# Side-chain changes in a minibinder against adenine phosphoribosyltransferase

The target is adenine phosphoribosyltransferase: MPYTIEQVKALVREFPDFPSEGILFRDIFPIFRHPEAVECLVSHFVDYIKALGKPVDVVVGLDARGFLFGPLIAIKLGVPFAPVRKRGKLPGQVVSATYMKEYGPDVFEMQSDAIESGKNVVIVDDLLATGGSCKAAEELVAQMNGNVILDAFVISLAGLEGDKKLKAPVYALMEC

Starting binder: SRAIYYLRIRMKMLEELMKRYPDEPLFRRMYDAASRKIEELKRLMREGDEEGLKKLELRVYHFFFEMWEDIEEFLNQ

Predicted structure:
């Protein structure tokens, strides 16, 4: 492997005042310019997931950045991938759950046939901030009688304590 | 505090958006949330609660990103 996990972490960049003043944008896209770095990242999560000692049946990823690597994890595990999206973006029958932002609710959806009852789920996203969107994803899986066994992230903003909202164990590659 | 400065800039922008879109409640709710954050920041500063202040500032910077995403989505629909 030409990349170590520490070299993959070093590819993450920060852009102050993007897209506007006061925002610190954390950019994982440089990882995806190096296929060997992507393989290292994906293998790292797959190894961690397998070490839990429980079967994994589905990988669930949050729109949009969980879509960058969640399907790659699913392929390596030999399991399906299912997306979580904001209301109105998925076809067919959906279940919904609400994330309460400080200025109102946001509604997240999952297709109602995505998770069979009793199945084990890993939820993935690039960033854990307040934990609200991941909590909504946990609730969507629970509505289909799935079991979330891990919430996995590339980056956690530890000061926001988003992990405290979540029922499943949390793993983050990097803490900021 | 720079967080208060950035909140005030956004409140002025939200006032303009409320004028342009008077039937859309999103911008008023964002404005009110920003105002509450300013008051909470001021309270934590008066109390000398340094840990509370650091936590709230992180939430404020993340709040800016959420706001930006939702405003862009509204404007591009």
């Amino acid at each position: 492997m030409p990349y170590t996990i520490e070299q993959v972490k070093a590819l993450v960049r920060e852009f102050p005042d993007f897209p506007s003043e006061g925002i610190l944008f954390r950019d994982i896209f440089p990882i995806f310019r190096h296929p060997e770095a992507v393989e290292c990242l994906v293998s790292h999560f797959v190894d961690y997931i397998k070490a839990l000692g429980k079967p994994v049946d589905v990988v669930v990823g949050l729109d949009a950045r969980g879509f960058l690597f969640g399907p790659l994890i699913a392929i390596k595990l030999g399991v399906p991938f299912a997306p979580v999206r904001k209301r109105g973006k998925l076809p067919g029958q959906v279940v919904s759950a609400t994330y309460m932002k400080e200025y109102g609710p946001d509604v997240f959806e999952m297709q109602s046939d995505a998770i069979e009852s009793g199945k084990n789920v890993v939820i993935v996203d690039d960033l854990l901030a307040t934990g609200g969107s991941c909590k909504a994803a946990e609730e969507l899986v629970a509505q289909m009688n799935g079991n979330v066994i891990l919430d996995a992230f590339v980056i956690s903003l530890a000061g926001l304590e988003g992990d405290k909202k979540l029922k499943a164990p949390v793993y983050a590659l990097m803490e900021c | 505090s720079r967080a208060i400065y950035y909140l005030r800039i956004r409140m002025k922008m939200l006032e303009e958006l409320m004028k342009r879109y008077p039937d859309e409640p999103l911008f008023r709710r964002m404005y009110d949330a920003a105002s509450r954050k300013i008051e909470e920041l001021k309270r934590l500063m008066r109390e000398g609660d340094e840990e509370g202040l650091k936590k709230l500032e992180l939430r404020v910077y993340h709040f800016f990103f959420e706001m930006w995403e939702d405003i862009e989505e509204f404007l591009n629909q």

All structures and binding changes here are computed predictions, not measurements.

## H62D and M67F

On the binder's third helix, H62 rests against target A129 and L160, while M67 grazes target Y103. Together, these changes produce weaker predicted binding. D62 keeps L160 but loses A129, and F67 still only brushes Y103. A carboxylate probably suits that nonpolar patch poorly, though either change could be responsible.

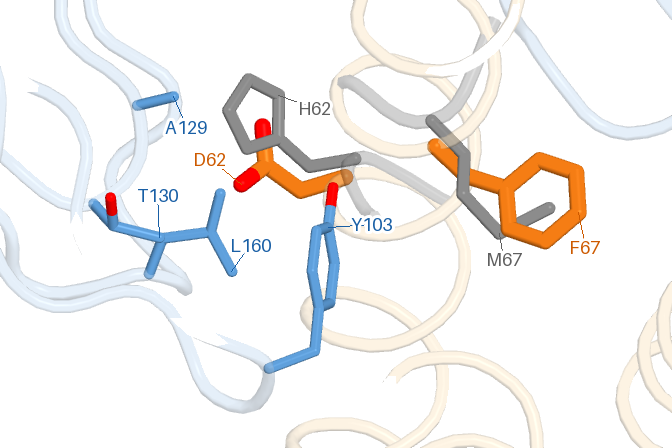
H62D and M67F near target Y103, A129, T130 and L160, with old side chains gray, new ones orange and target residues blue. In every panel, a dashed line is a polar contact in that particular model; some don't hold up in repeat predictions, and the text doesn't count them.

## K55R and D70E

Also on helix 3, K55 pairs with target E161, and D70 pairs with target K86 and K101 while hydrogen-bonding to Y103. Set against the running best, still the starting design, this mutant's predicted binding is inferior. Both charges are conserved, yet the bridges to E161 and K86 disappear, so side-chain length and shape may matter too.

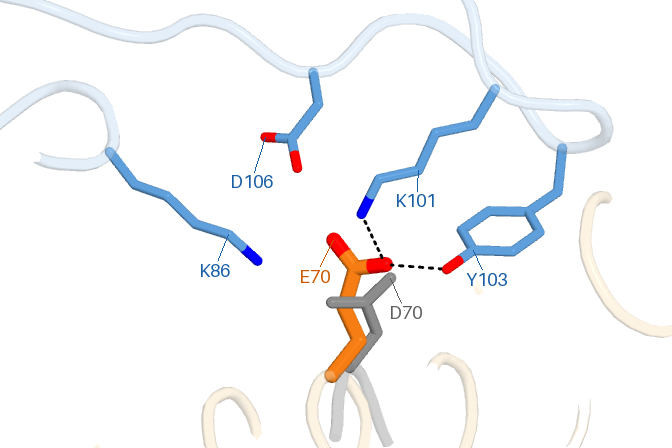
D70E with target K86, K101, Y103 and D106.

## R10N

R10, on binder helix 1, hydrogen-bonds to target S20 and the backbone of E21. With R10N, the modelled interface binds worse. Asparagine makes neither bond, probably because it is too short, and binder F65 slips off target P19.

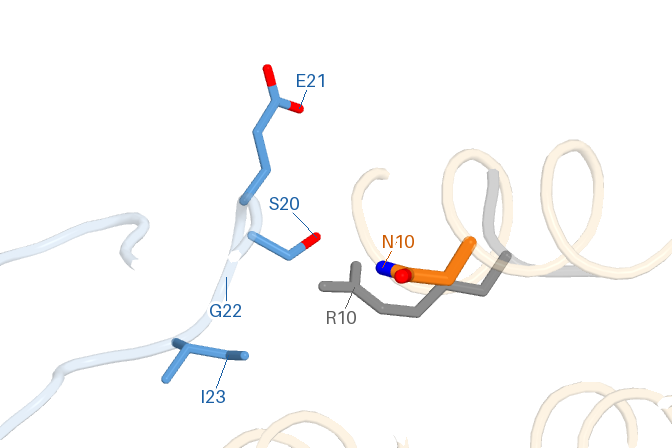
R10N beside target S20 through I23.

## E73R

Binder E73, late in helix 3, forms a salt bridge with target K86. All told, the mutant is expected to bind more weakly. Arginine finds target D106 but puts positive charge near K86 and K101, and that repulsion likely outweighs the new pairing.

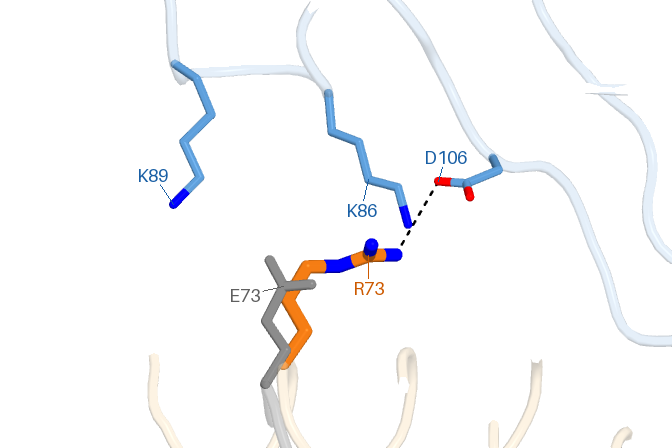
E73R with target K86, K89 and D106.

## D70P

Binder D70 ties together target K86, K101 and Y103. Following D70P, predicted binding is weaker. The salt bridges and hydrogen bond vanish, and binder R29 loses Y103 too. Proline may also distort the helix, but both replacements tried here give up K86, which suggests aspartate fits particularly well.

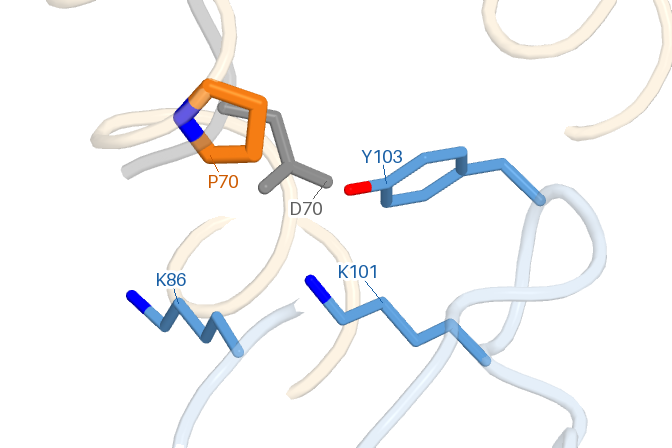
D70P with target K86, K101 and Y103.

## R10Y

This change replaces the binder arginine that bonds to target S20 and E21. The result is weaker computed binding. Tyrosine keeps those hydrogen bonds, so they don't explain the drop. Like R10N, it removes a positive charge near acidic E21 and costs binder F65 its contact with target P19, and either could matter.

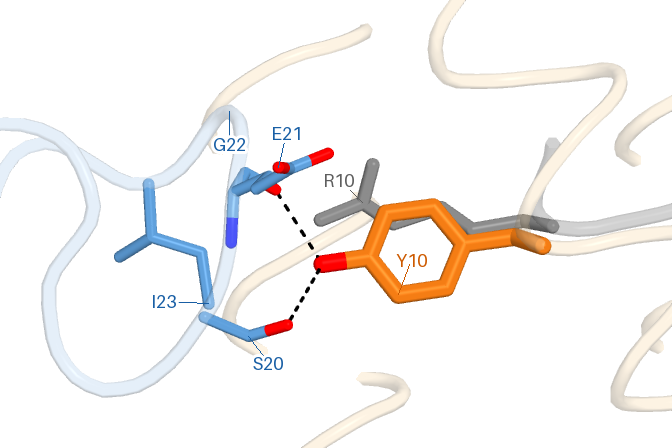
R10Y beside target S20 through I23.

## Y6M and M30N

Y6, on binder helix 1, lies against target E21 and G22, and M30, on helix 2, touches target Y103. Compared with the running best, predicted binding is far inferior. Both new residues keep those partners, but binder F65 loses target P19 and I23, and binder R29 loses its hydrogen bond to Y103. Polar asparagine may unsettle the helix packing, although its effect can't be separated from that of Y6M.

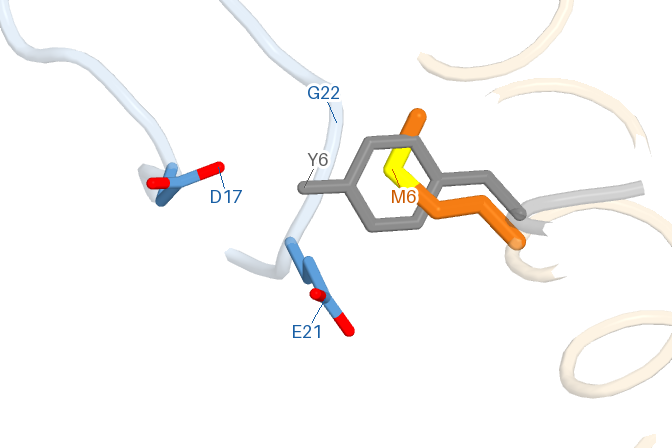
Y6M with target D17, E21 and G22.

## M30L

Here only M30, the binder methionine against target Y103, changes. The modelled interface binds about the same. Leucine keeps that contact, although binder R29 again loses its bond to the Y103 backbone. Another hydrophobic side chain seems to be enough, and the running best keeps methionine.

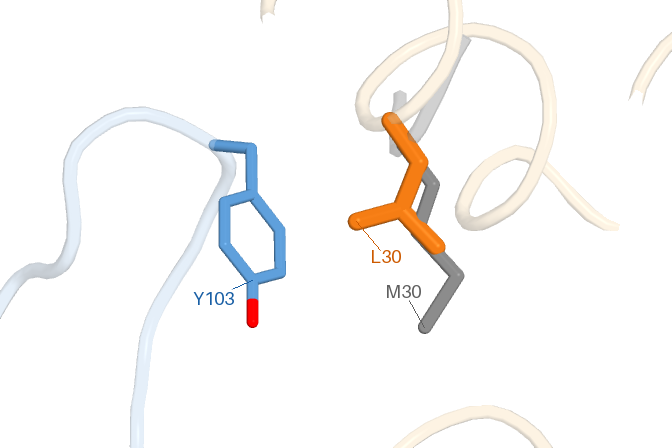
M30L against target Y103.

## Y61E

Y61, on binder helix 3, touches only target G22. Overall, the mutant is predicted to bind more strongly, and it becomes the running best. Glutamate lies along target I23 and L24, hydrogen-bonds to the L24 backbone and forms a salt bridge with R26. The gain probably comes from satisfying polar groups that tyrosine left unused.

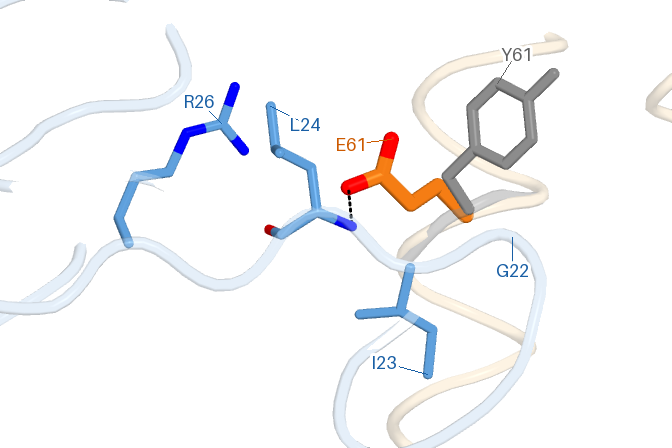
Y61E with target G22, I23, L24 and R26.

## Y6E and E61R

Binder Y6 sits on target E21 and G22, and the new E61 engages target L24 and R26. After these changes, expected binding is much weaker. R61 loses the salt bridge and backbone bond, while E6 brings negative charge close to target D17 and E21. Both look like charge mismatches, and their shares of the loss are unknown.

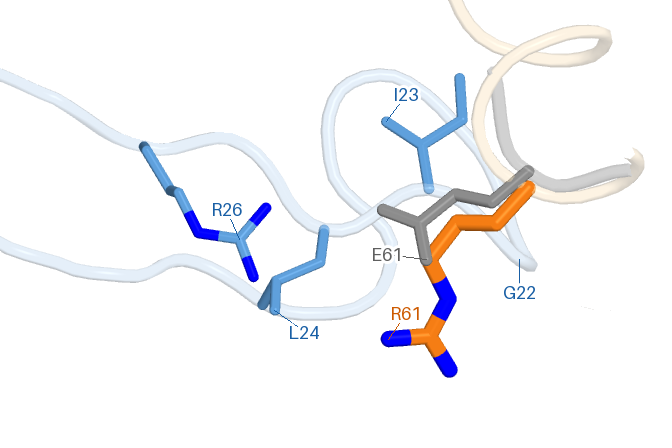
E61R with target G22, I23, L24 and R26.

## Y6F and E61Y

These changes remove the hydroxyl from binder Y6, beside target E21 and G22, and revert E61, the partner of target L24 and R26. They produce much weaker predicted binding. F6 keeps the same neighbours, whereas Y61 retreats to G22. The reversion likely explains much of this, since Y61E helps on its own, but Y6F may contribute.

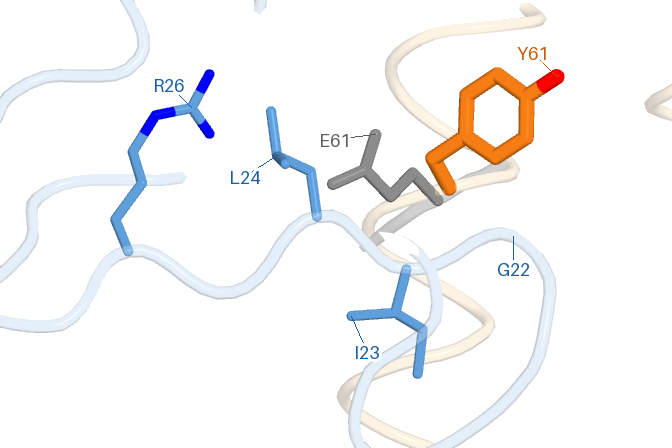
E61Y with target G22, I23, L24 and R26.

## K37L and H62W

K37, on binder helix 2, pairs with target E102, while H62 touches target A129, T130 and L160. Against the running best, this mutant's computed binding is superior, so both changes carry forward alongside Y61E.

Tryptophan keeps the histidine's partners and also reaches target L127, plausibly burying more nonpolar surface. L37 hardly meets E102, but binder R59 takes over that salt bridge, and binder A33 settles against target Y103. Neither change is tested alone, so the credit belongs to the pair.

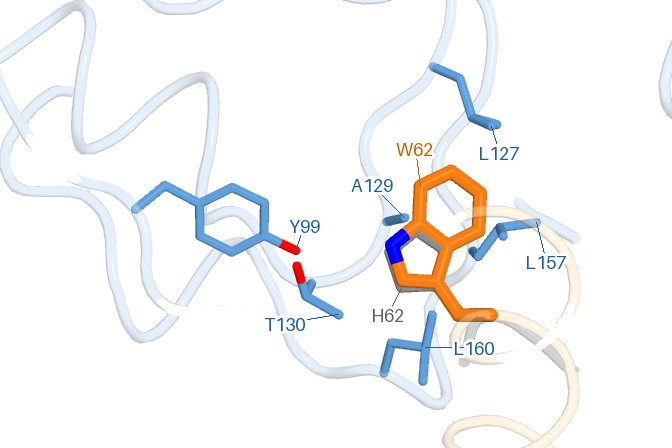
H62W among target Y99, L127, A129, T130, L157 and L160.

## F64R and E69M

On binder helix 3, F64 covers target G22 and I23, while E69 has no lasting contact with the target. The mutant's interface is predicted to bind worse. R64 hydrogen-bonds to target S20 and the E21 backbone, but binder R10 loses its own bond to E21, so the arginines may be competing. M69 also stays clear of the target, though an indirect effect is possible.

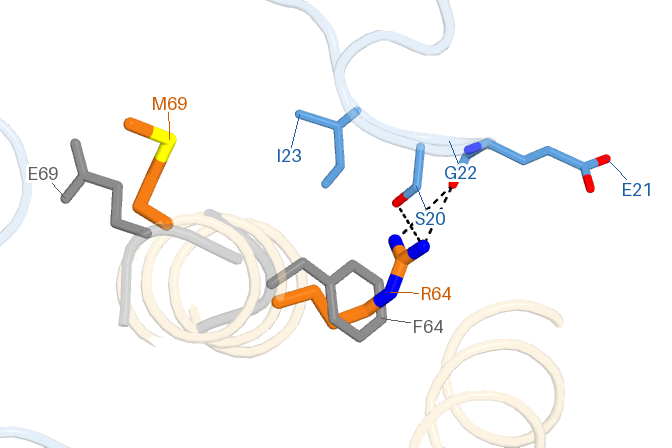
F64R and E69M, shown with target S20 through I23.

## Y5R and Y6L

On binder helix 1, Y5 makes no persistent target contact, and Y6 touches target E21 and G22. On balance, predicted binding is about unchanged, and the running best stays. L6 keeps only E21. R5 pairs with E21, and binder R2 with target D17 and E21, but these salt bridges bring no clear benefit, perhaps because water competes for them.

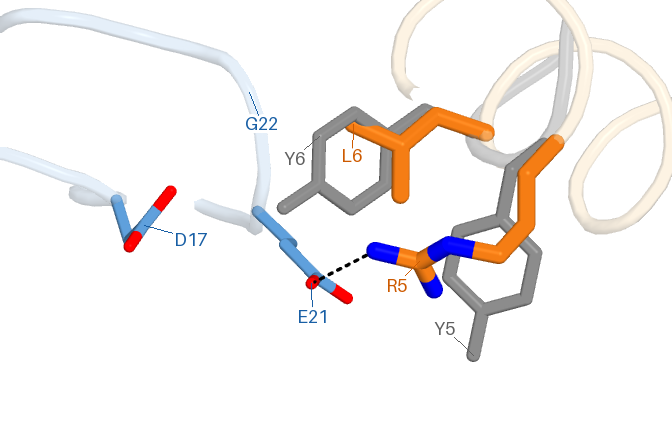
Y5R and Y6L near target D17, E21 and G22.

## Y6L

Now binder Y6, against target E21 and G22, is replaced alone. Following Y6L, the binder is expected to bind about as strongly as before, so the change isn't kept. Leucine again loses G22, and binder R2 pairs with target D17. The aromatic ring seems dispensable, and Y5R apparently added little.

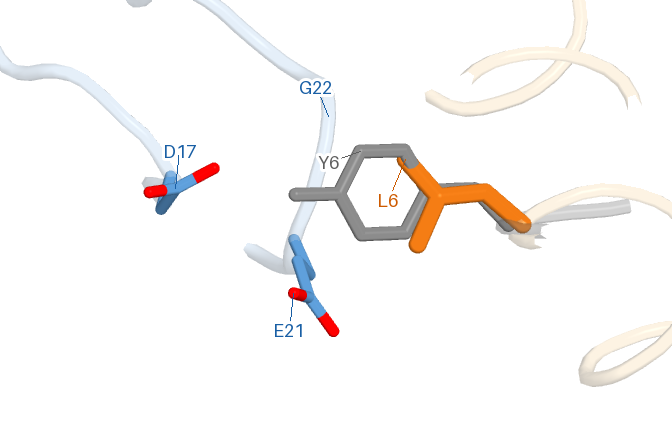
Y6L with target D17, E21 and G22.

## F65P

F65, in the middle of binder helix 3, nestles against target P19, I23 and F25. What F65P produces is far weaker predicted binding. Proline keeps only I23, binder E61 loses its bond to target L24, and binder K55 loses target E161. The spread of these losses suggests a disturbed helix as well as a missing hydrophobic anchor.

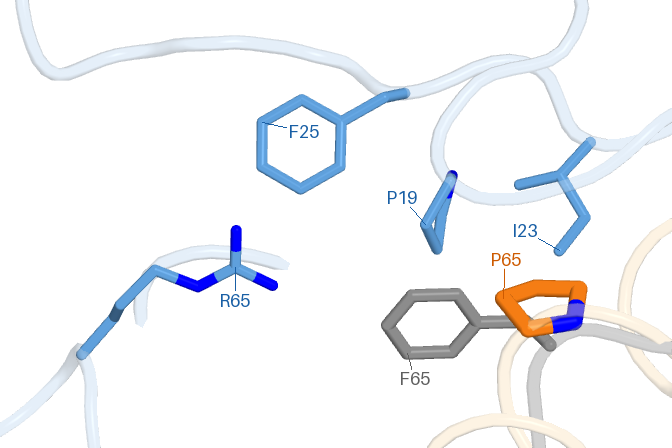
F65P with target P19, I23, F25 and R65.

## L58A

Binder L58, on helix 3, leans on target G159 and L160. The mutant's modelled binding is essentially indistinguishable from that of the running best, which is retained. Alanine still touches L160, so leucine's extra bulk probably contributes little.

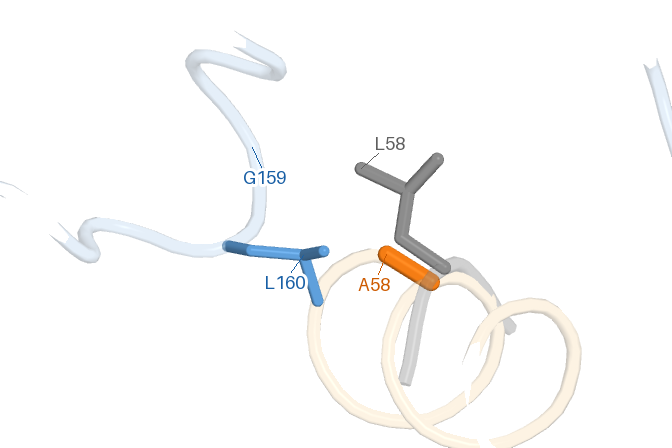
L58A beside target G159 and L160.

## What this target wants from a binder

The best design carries K37L, Y61E and H62W, and is predicted to bind far better than the start, with a confidently modelled interface: SRAIYYLRIRMKMLEELMKRYPDEPLFRRMYDAASRLIEELKRLMREGDEEGLKKLELRVEWFFFEMWEDIEEFLNQ

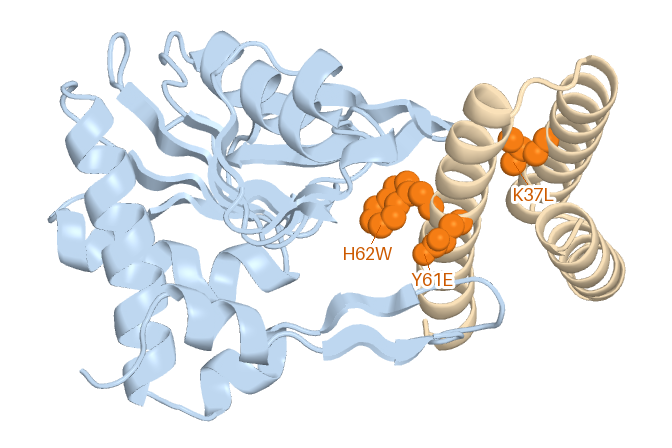
The whole final complex, with the target pale blue, the binder pale orange and side chains that differ from the start as orange spheres.

The predictions favor an interface carried mainly by an intact helix 3. Its acids face the target's basic residues: glutamate at 61 for R26 and the L24 backbone, aspartate at 70 for K86 and K101, and glutamate at 73 for K86. Its aromatics cover nonpolar patches: F64 and F65 around target I23, and W62, favored in combination with L37, between target L127 and L160.

Elsewhere on the binder, the models prefer arginine at 10 and accept methionine or leucine at 30, against target Y103. They also tolerate leucine at 6 and alanine at 58.

They disfavor proline at 65 or 70, like charges facing each other across the interface, and extra polar contacts that displace existing ones. Even swaps that conserve charge can lose a salt bridge.